Nanobody substitutions against a Novosphingobium CinA family protein

Target, a CinA family protein from an unclassified Novosphingobium: MLEVLAAVGAEAGALLKQRQETIAVVDGSTGGLISASLLAMPGASAFYLGGGVIYTLKGRRMVLGHAPGSLRGYTSAQEDYALAQARLMRERYGSDWAIAETGASGGSSHPLGVASGTSAIGVVGPDGIEASVRLTTESDDRLANMQAFTSAALILLRDTLAAHSGA

Starting nanobody, numbered sequentially along the chain: QVQLQESGGGLVQPGGSLRLSCAASGSTEPFDAMGWYRQDPGKGRELVALIALSEFPSYAGSVKGRFTISRDNAKNTVYLEMSSLKPEDTAVYYCNAFRLRLGEESKNFWGQGTQVTVSS

A model of the two together, with the target as the first chain:
Amino acid sequence: MLEVLAAVGAEAGALLKQRQETIAVVDGSTGGLISASLLAMPGASAFYLGGGVIYTLKGRRMVLGHAPGSLRGYTSAQEDYALAQARLMRERYGSDWAIAETGASGGSSHPLGVASGTSAIGVVGPDGIEASVRLTTESDDRLANMQAFTSAALILLRDTLAAHSGA
Amino acid sequence: QVQLQESGGGLVQPGGSLRLSCAASGSTEPFDAMGWYRQDPGKGRELVALIALSEFPSYAGSVKGRFTISRDNAKNTVYLEMSSLKPEDTAVYYCNAFRLRLGEESKNFWGQGTQVTVSS
């Protein structure tokens, strides 16, 4: 599984390296797979500044360093939340880009009512560039969902980087 | 409604070859990625090969050099050419596709699965 994801991540990593730009990463339900896929590329220190896995509210506070209450009203697996996390990470790390994922991979009931197989991904970059998607798999297969969410995140990142060549 | 229909599974001897196909119906738009997962008994589905709209392919290490993924965007179809098959390749193979829609809900679609059995 990681070797396929790493090959997709290398496409995005190559664009970052070519552009001499950096990225910070928030993994949520992807569990670190976005970071791992980018880091698997030799020379990733040229573009990967850092990241964190946010799985709990305590973890979110520690990774994002956000002010208390500043993320009130956001819902997991929503695009505006993914973008909010990416903006905070970009600011915190001083990176050119940031990507964030928030979702529910499945395998058990979610106490907050978020459906299994749902993820939102946000990418932020220079010059006010933002892109986001919300993905549903309609599946409760946790491992398959983690891979699907990671694949979508890496492809969104690659496509956003490729499209940002100047208008 | 988007539906994915797999074909080409079956029983084959070790060292043999199979070609899986997965045709999408209910949409005229291409997918941003199409791919194949497989499910070993007692485990979740694991990604085996993925091909992006740019036709860039990616493979699991266990199948690299033996499997080839390709897509025909005009037919909304993805293929998996499997050669030098091993007993370890025995699994249910699932077609997967997704389309990333900015401003709309994106969906990840699954086929029903096709059995591949590699046995003497």
């Amino acid at each position: 599984m990681l070797e396929v994801l790493a090959a997709v991540g290398a496409e995005a990593g190559a664009l970052l390296k070519q552009r001499q730009e950096t990225i910070a990463v928030v993994d949520g339900s992807t569990g670190g797979l976005i970071s791992a896929s980018l880091l698997a590329m030799p020379g990733a220190s040229a573009f990967y500044l850092g990241g964190g896995v946010i799985y709990t509210l305590k973890g979110r506070r520690m990774v994002l360093g956000h002010a208390p209450g500043s993320l009130r009203g956001y819902t997991s697996a929503q695009e505006d939340y993914a973008l909010a996390q990416a903006r905070l990470m970009r600011e915190r790390y001083g990176s050119d880009w940031a990507i964030a994922e928030t979702g529910a991979s499945g395998g058990s009931s979610h106490p907050l009512g978020v459906a299994s197989g749902t993820s939102a991904i946000g990418v932020v970059g220079p010059d006010g560039i933002e892109a986001s998607v919300r993905l549903t798999t309609e599946s409760d297969d946790r491992l398959a969902n983690m891979q699907a969410f990671t694949s979508a995140a890496l492809i969104l990142l690659r496509d956003t980087l490729a499209a940002h060549s100047g208008a | 409604q988007v539906q994915l229909q797999e074909s080409g599974g079956g029983l084959v001897q070790p060292g043999g070859s199979l070609r899986l196909s997965c045709a999408a119906s209910g949409s005229t738009e291409p997918f941003d990625a199409m791919g194949w997962y497989r499910q070993d008994p007692g485990k979740g589905r694991e990604l085996v090969a993925l091909i992006a709209l740019s036709e860039f392919p990616s493979y699991a290490g266990s199948v690299k050099g033996r499997f080839t993924i390709s897509r025909d965007n005009a037919k909304n179809t993805v293929y998996l050419e499997m050669s030098s098959l091993k007993p370890e390749d025995t699994a249910v193979y699932y077609c997967n596709a997704f389309r990333l829609r900015l401003g709309e809900e994106s969906k990840n679609f699954w086929g029903q699965g096709t059995q591949v059995t590699v046995s003497s």

All structures are model-generated, and the binding effects are predicted from them rather than measured.

1. K107R with N108V, in the nanobody's CDR3, is predicted to bind more tightly than the starting design. Lys107 only grazed the target, whereas Arg107 hydrogen-bonds to target Thr136 and forms a salt bridge with Glu138. Val108, like the asparagine, packs against target Leu135 and Thr137 and pairs with the Thr136 backbone. Arginine's reach and valine's preference for an extended backbone could both help. This design becomes the reference, on which subsequent designs are built and against which they are compared.

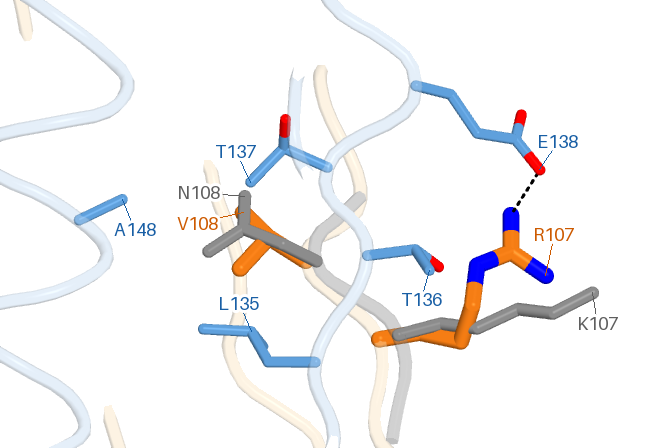
N108V and K107R beside target Leu135 to Glu138, with old side chains gray, new ones orange and target residues blue. These views use one predicted model apiece and draw its polar contacts as dashes; only those that persist from model to model count as bonds in the text.

2. R107K with V108T is predicted to be damaging. Lys107 keeps the salt bridge to target Glu138 but lacks the hydrogen bond to Thr136. Thr108 makes the same contacts as valine, with a more polar side chain against target Leu135. Either difference might account for the loss.

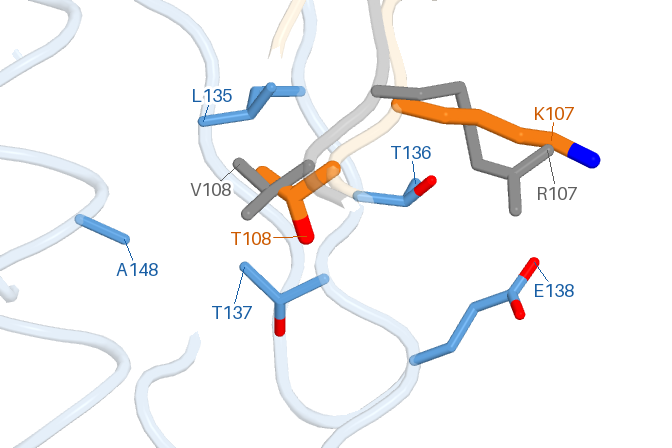
V108T and R107K with target Leu135, Thr136, Thr137 and Glu138.

3. The design carrying S58R and E105I is predicted to bind much more weakly. In the reference, CDR2 Ser58 rests against target Val4, and CDR3 Glu105 forms a salt bridge with target Arg134. Arginine may crowd the first site, and isoleucine offers no polar partner at the second, but the complex cannot be modelled reliably enough to tell.

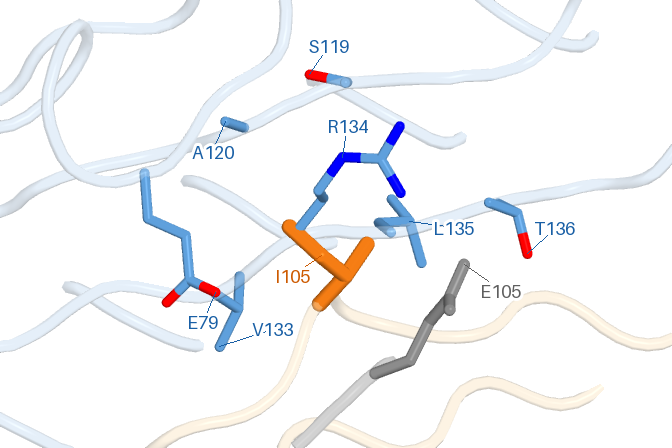
E105I overlaid on the reference pose, near target Val133 to Thr136.

4. Together, L50V and G103K are predicted to be strongly damaging. In CDR2, Val50 packs against target Val4, where leucine had lightly touched Val4, Val8 and Ser151. Binder position 103 has no steady contact before or after. Elsewhere, packing is lost at target Leu5, Ala7 and Ala148 and gained at Val133 and Leu156. CDR3 may need glycine's flexibility, though the substitutions are not separated.

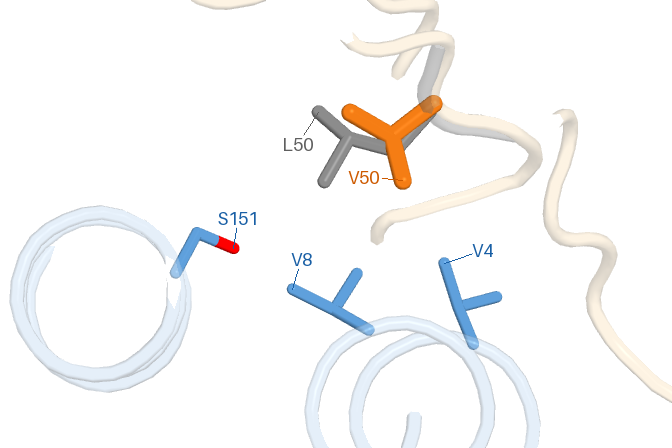
L50V with target Val4, Val8 and Ser151.

5. With F56W and L102F, the nanobody is predicted to bind far more weakly. Phe102 settles against target Ala131, Val133 and Leu156, which leucine only brushed. In CDR2, however, Trp56 gives up the packing of Phe56 on target Ala7 and Glu11. The larger ring may fit this helix poorly, and the added CDR3 contact does not rescue the design.

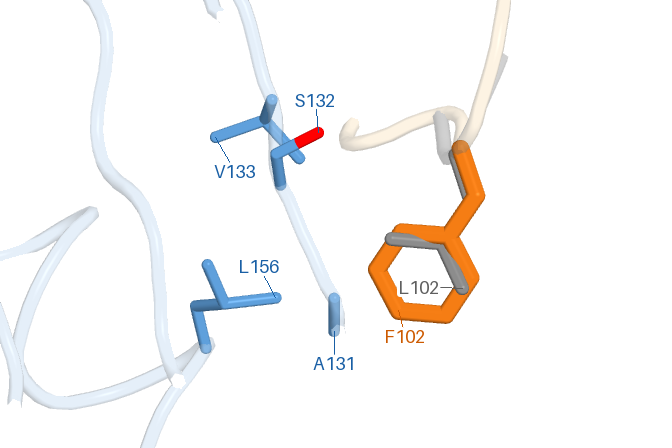
L102F with target Ala131, Ser132, Val133 and Leu156.

6. The combination of F98Y, L102S and S106H in CDR3 is predicted to be damaging. Tyr98 keeps target Ala148 and Ser151 but loses Ala152, and Ser102 drops leucine's light contacts. His106 adds packing on target Val133, while binder Arg107 loses its hydrogen bond to target Thr136. One possible cost is tyrosine's hydroxyl on a largely nonpolar helix face.

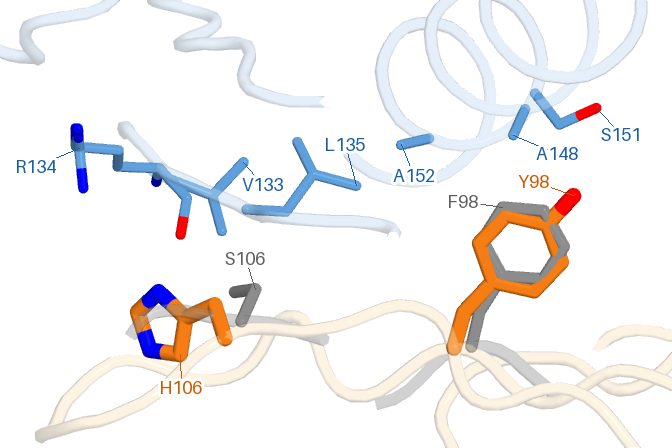
S106H and F98Y with target Val133 to Leu135, Ala148, Ser151 and Ala152.

7. L50F with F98V is predicted to be tolerated, with little change, and the reference stands. Phe50 packs against target Val4, Val8, Ser151 and Ile155, well beyond leucine's glancing contact. Val98 loses the old ring's hold on target Ala148, Ser151 and Ala152. A ring gained at one position may offset a ring lost nearby.

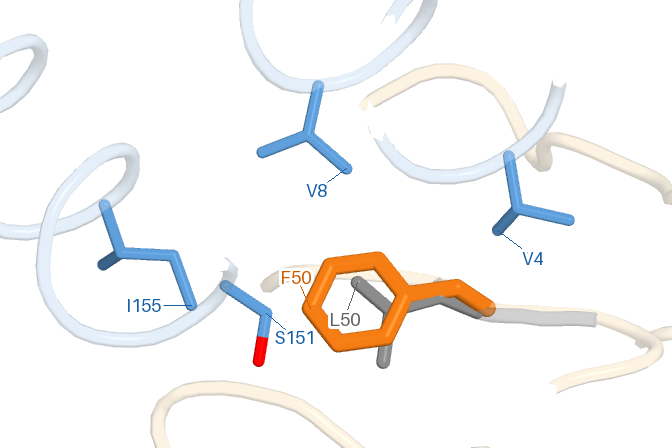
L50F with target Val4, Val8, Ser151 and Ile155.

8. E105Q is predicted to leave binding about the same and is not carried forward. Glutamine replaces the salt bridge to target Arg134 with hydrogen bonds to that residue's side chain and backbone. A neutral polar partner therefore seems sufficient here.

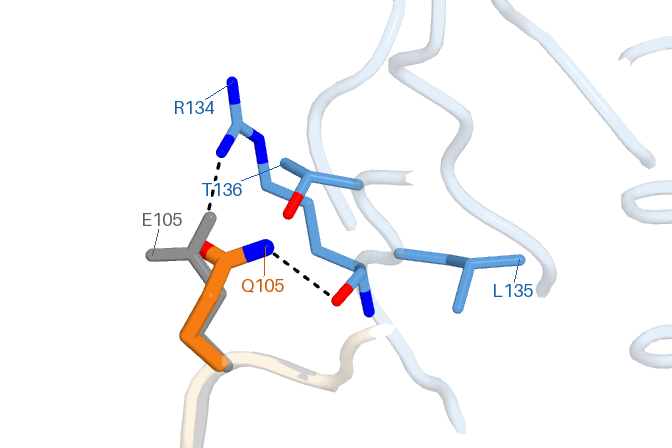
E105Q with target Arg134, Leu135 and Thr136.

9. S58L, Y59F and V108H are together predicted to be severely damaging. In the reference, Ser58 packs against target Val4, Tyr59 skims target Glu3 and Val4, and Val108 lies on target Leu135 and Thr137. Bulk at binder positions 58 and 108 may be hard to accommodate, but without a dependable model of the complex this is conjecture.

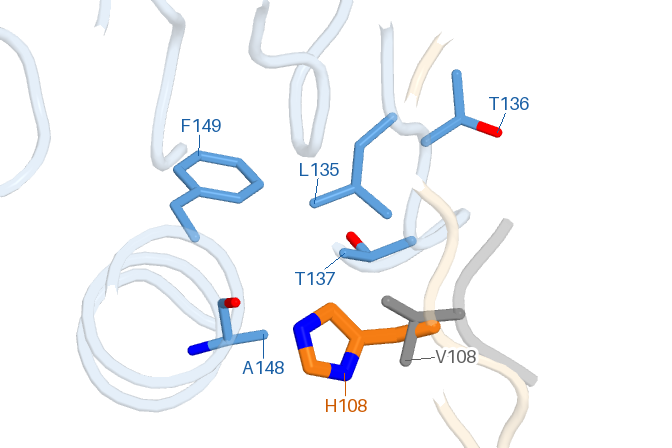
V108H overlaid on the reference pose, near target Leu135 to Thr137, Ala148 and Phe149.

10. The design with Y59K, F98W and R101P is predicted to bind much more weakly. Trp98 keeps target Ser151 but trades Ala148 and Ala152 for Leu135. Lys59 and Pro101 lose their predecessors' faint contacts, and binder Phe56 and Ser58 stop packing on the target's N-terminal helix. The larger ring or proline's constrained backbone may shift how the nanobody sits.

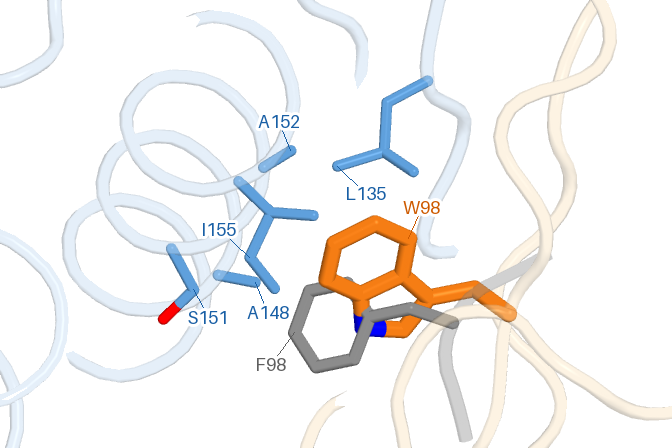
F98W with target Leu135, Ala148, Ser151, Ala152 and Ile155.

11. R101W alone is predicted to be damaging. Arginine and tryptophan both merely graze target Val133, so direct contacts do not explain the result. Other binder residues exchange packing on target Leu5, Ala148 and Ala152 for Val133, Ile155 and Leu156, suggesting an indirect effect through CDR3 shape.

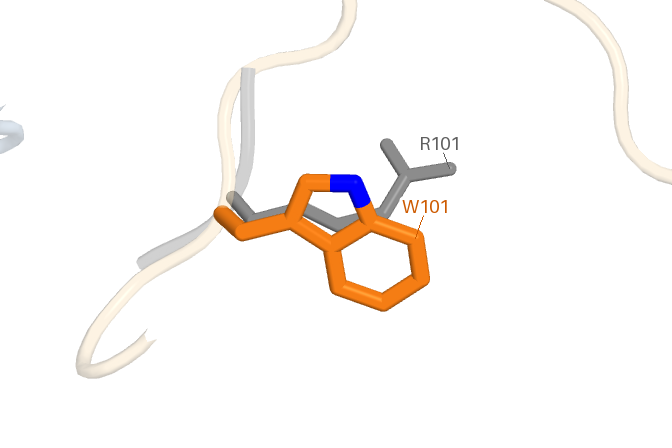
R101W, with no target residue near enough to draw.

12. Combining A33F, R107V and V108N is predicted to be highly damaging. Valine cannot reproduce the polar bonds from Arg107 to target Thr136 and Glu138, and position 108 reverts to its starting residue. In CDR1, a ring may not fit where Ala33 just reached target Ile155. The binding pose is too uncertain to assign new contacts.

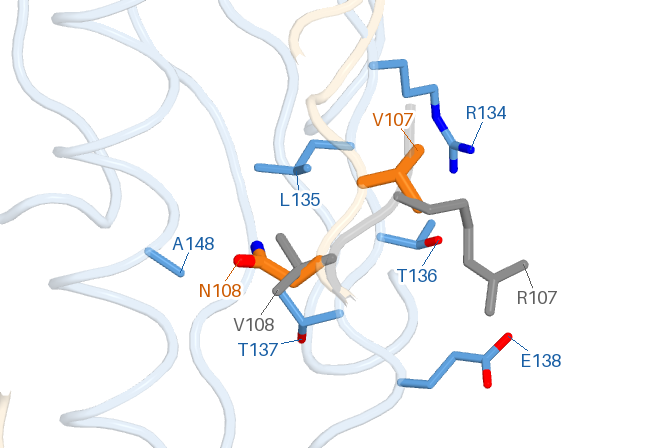
V108N and R107V overlaid on the reference pose, near target Arg134 to Glu138.

13. With Y59I and L100F, the design is predicted to bind far more weakly. Ile59 stays in marginal contact with target Glu3 and Val4. Phe100 keeps leucine's packing on target Ala152 and Ile155 and adds Val133 and Leu156. These contacts leave the loss unexplained: touching more of the target need not mean fitting it better.

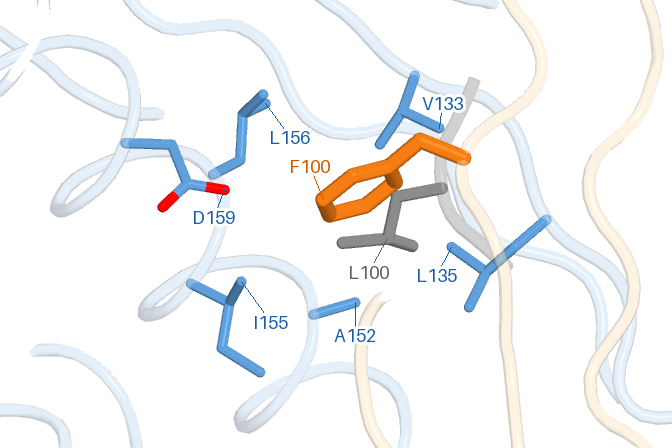
L100F with target Val133, Ala152, Ile155 and Leu156.

14. F98Y with G103V is predicted to be strongly damaging. Tyr98 again loses target Ala152, and binder Val108 comes away from target Leu135, as in design 6. Val103 has no stable contact, nor did glycine. Both designs replacing Gly103 fare very poorly, which suggests a backbone role, although neither isolates it.

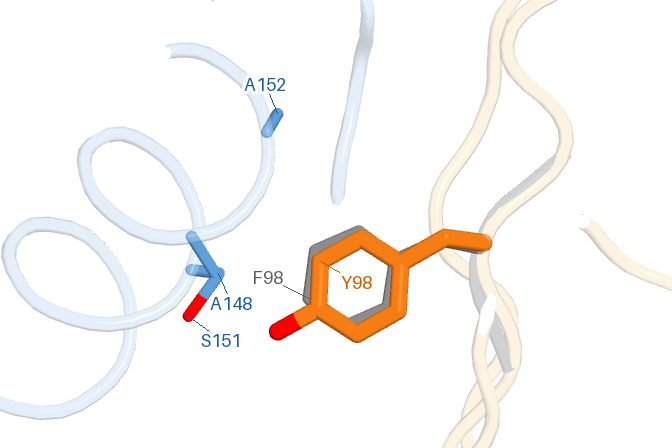
F98Y with target Ala148, Ser151 and Ala152.

15. The design bearing D32E, F56V and S58N is predicted to bind more weakly. In CDR1, Glu32 avoids the close approach of Asp32 to the like-charged target Asp159. Asn58 contacts target Ala7 and Val8 instead of Val4, while Val56 loses the ring's packing on target Ala7 and Glu11. That loss may outweigh any relief of repulsion.

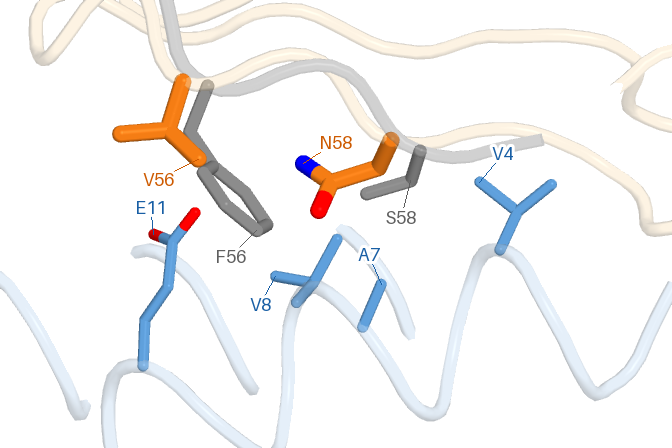
S58N and F56V with target Val4, Ala7, Val8 and Glu11.

16. A52L, in CDR2, is predicted to be advantageous and becomes the reference. Alanine had no steady contact, whereas leucine reaches target Ile155, plausibly burying more hydrophobic surface. Framework Arg45 also gains a salt bridge to target Asp141 and packing on Asp141 and Ala144. Meanwhile, binder Phe98 loses target Ala148, and binder Arg107 its hydrogen bond to target Thr136.

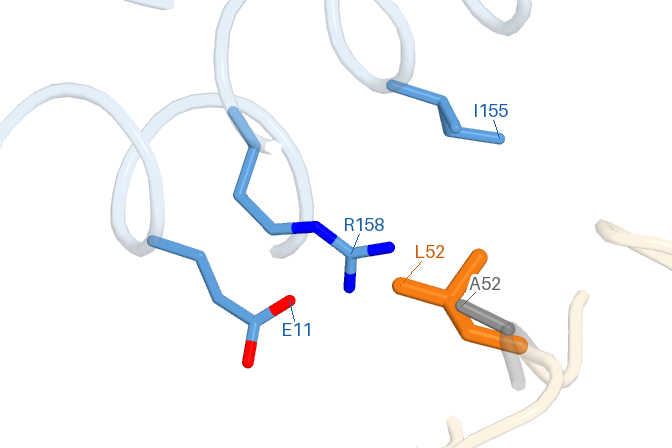
A52L with target Glu11, Ile155 and Arg158.

17. S58A is predicted to be tolerated, with no clear change, so the reference keeps serine. Alanine still packs against target Val4 but cannot hydrogen-bond to its backbone, and some framework contacts with target Asp141 and Ala148 lapse. Small size may matter more here than the hydroxyl.

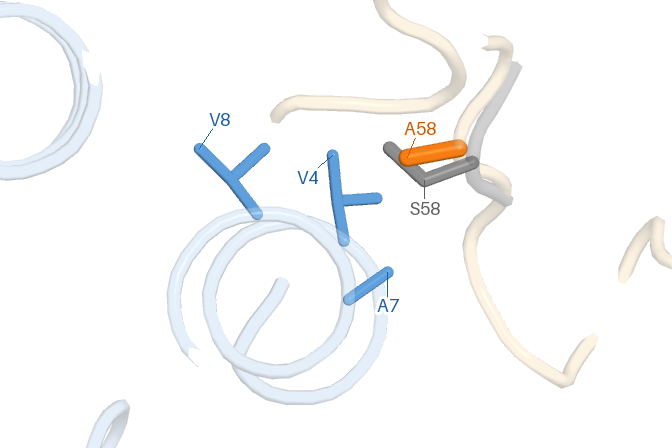
S58A with target Val4, Ala7 and Val8.

18. With P30I, S54D and E104R, the nanobody is predicted to bind more tightly, and all three are kept. In CDR2, Asp54 turns serine's slight contact with target Arg158 into a salt bridge, despite lying near the like-charged target Glu11. Arg104 only brushes target Glu79, Val133 and Arg134, and CDR1 position 30 remains without steady contact. Binder Gly103 gains a backbone hydrogen bond with target Ser132. The new polar bonds are plausible contributors, but no substitution can be credited alone.

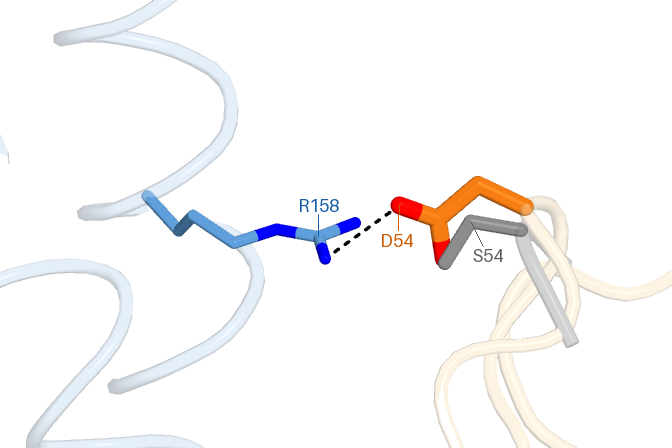
S54D with target Arg158.

Design 18 is the best overall and is predicted to bind much more tightly than the start, with a confidently modelled interface. It carries P30I, A52L, S54D, E104R, K107R and N108V.

Final sequence: QVQLQESGGGLVQPGGSLRLSCAASGSTEIFDAMGWYRQDPGKGRELVALILLDEFPSYAGSVKGRFTISRDNAKNTVYLEMSSLKPEDTAVYYCNAFRLRLGRESRVFWGQGTQVTVSS

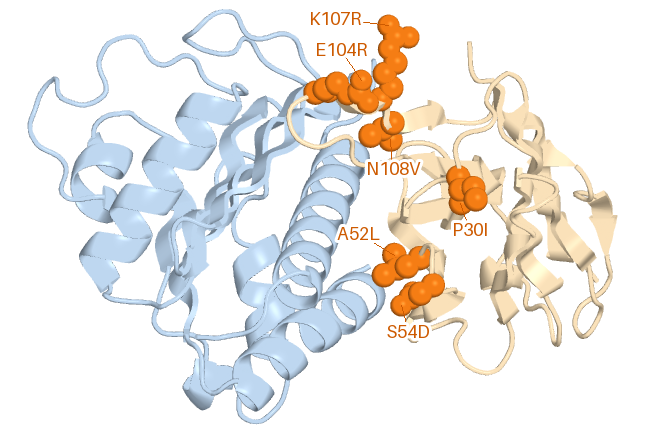
The final complex, with the target pale blue, the binder pale orange and side chains changed from the start as orange spheres.

The predictions favor a binder whose CDR3 pairs with the backbone of the target strand from Ser132 to Thr136, through Gly103, Ser106 and Val108. Alongside it, they favor glutamate or glutamine at binder position 105 for target Arg134, arginine at 107 for target Glu138, and a compact nonpolar residue at 108.

On the target's helices, the preference is for fitted hydrophobic side chains. Binder Leu52, Phe98 and Leu100 cover the face around target Ala152 and Ile155, while binder Leu47, Leu50, Phe56 and a small residue at 58 meet the N-terminal helix. Framework Tyr37, Arg45 and Trp110 gather around target Ala144, and aspartate at binder position 54 can pair with target Arg158.

The predictions disfavor tryptophan at binder position 101. Less certainly, because the substitutions came in combinations, they also disfavor replacing Phe56, Tyr59, Gly103 or Arg107, and enlarging the side chains at 58, 98 or 100.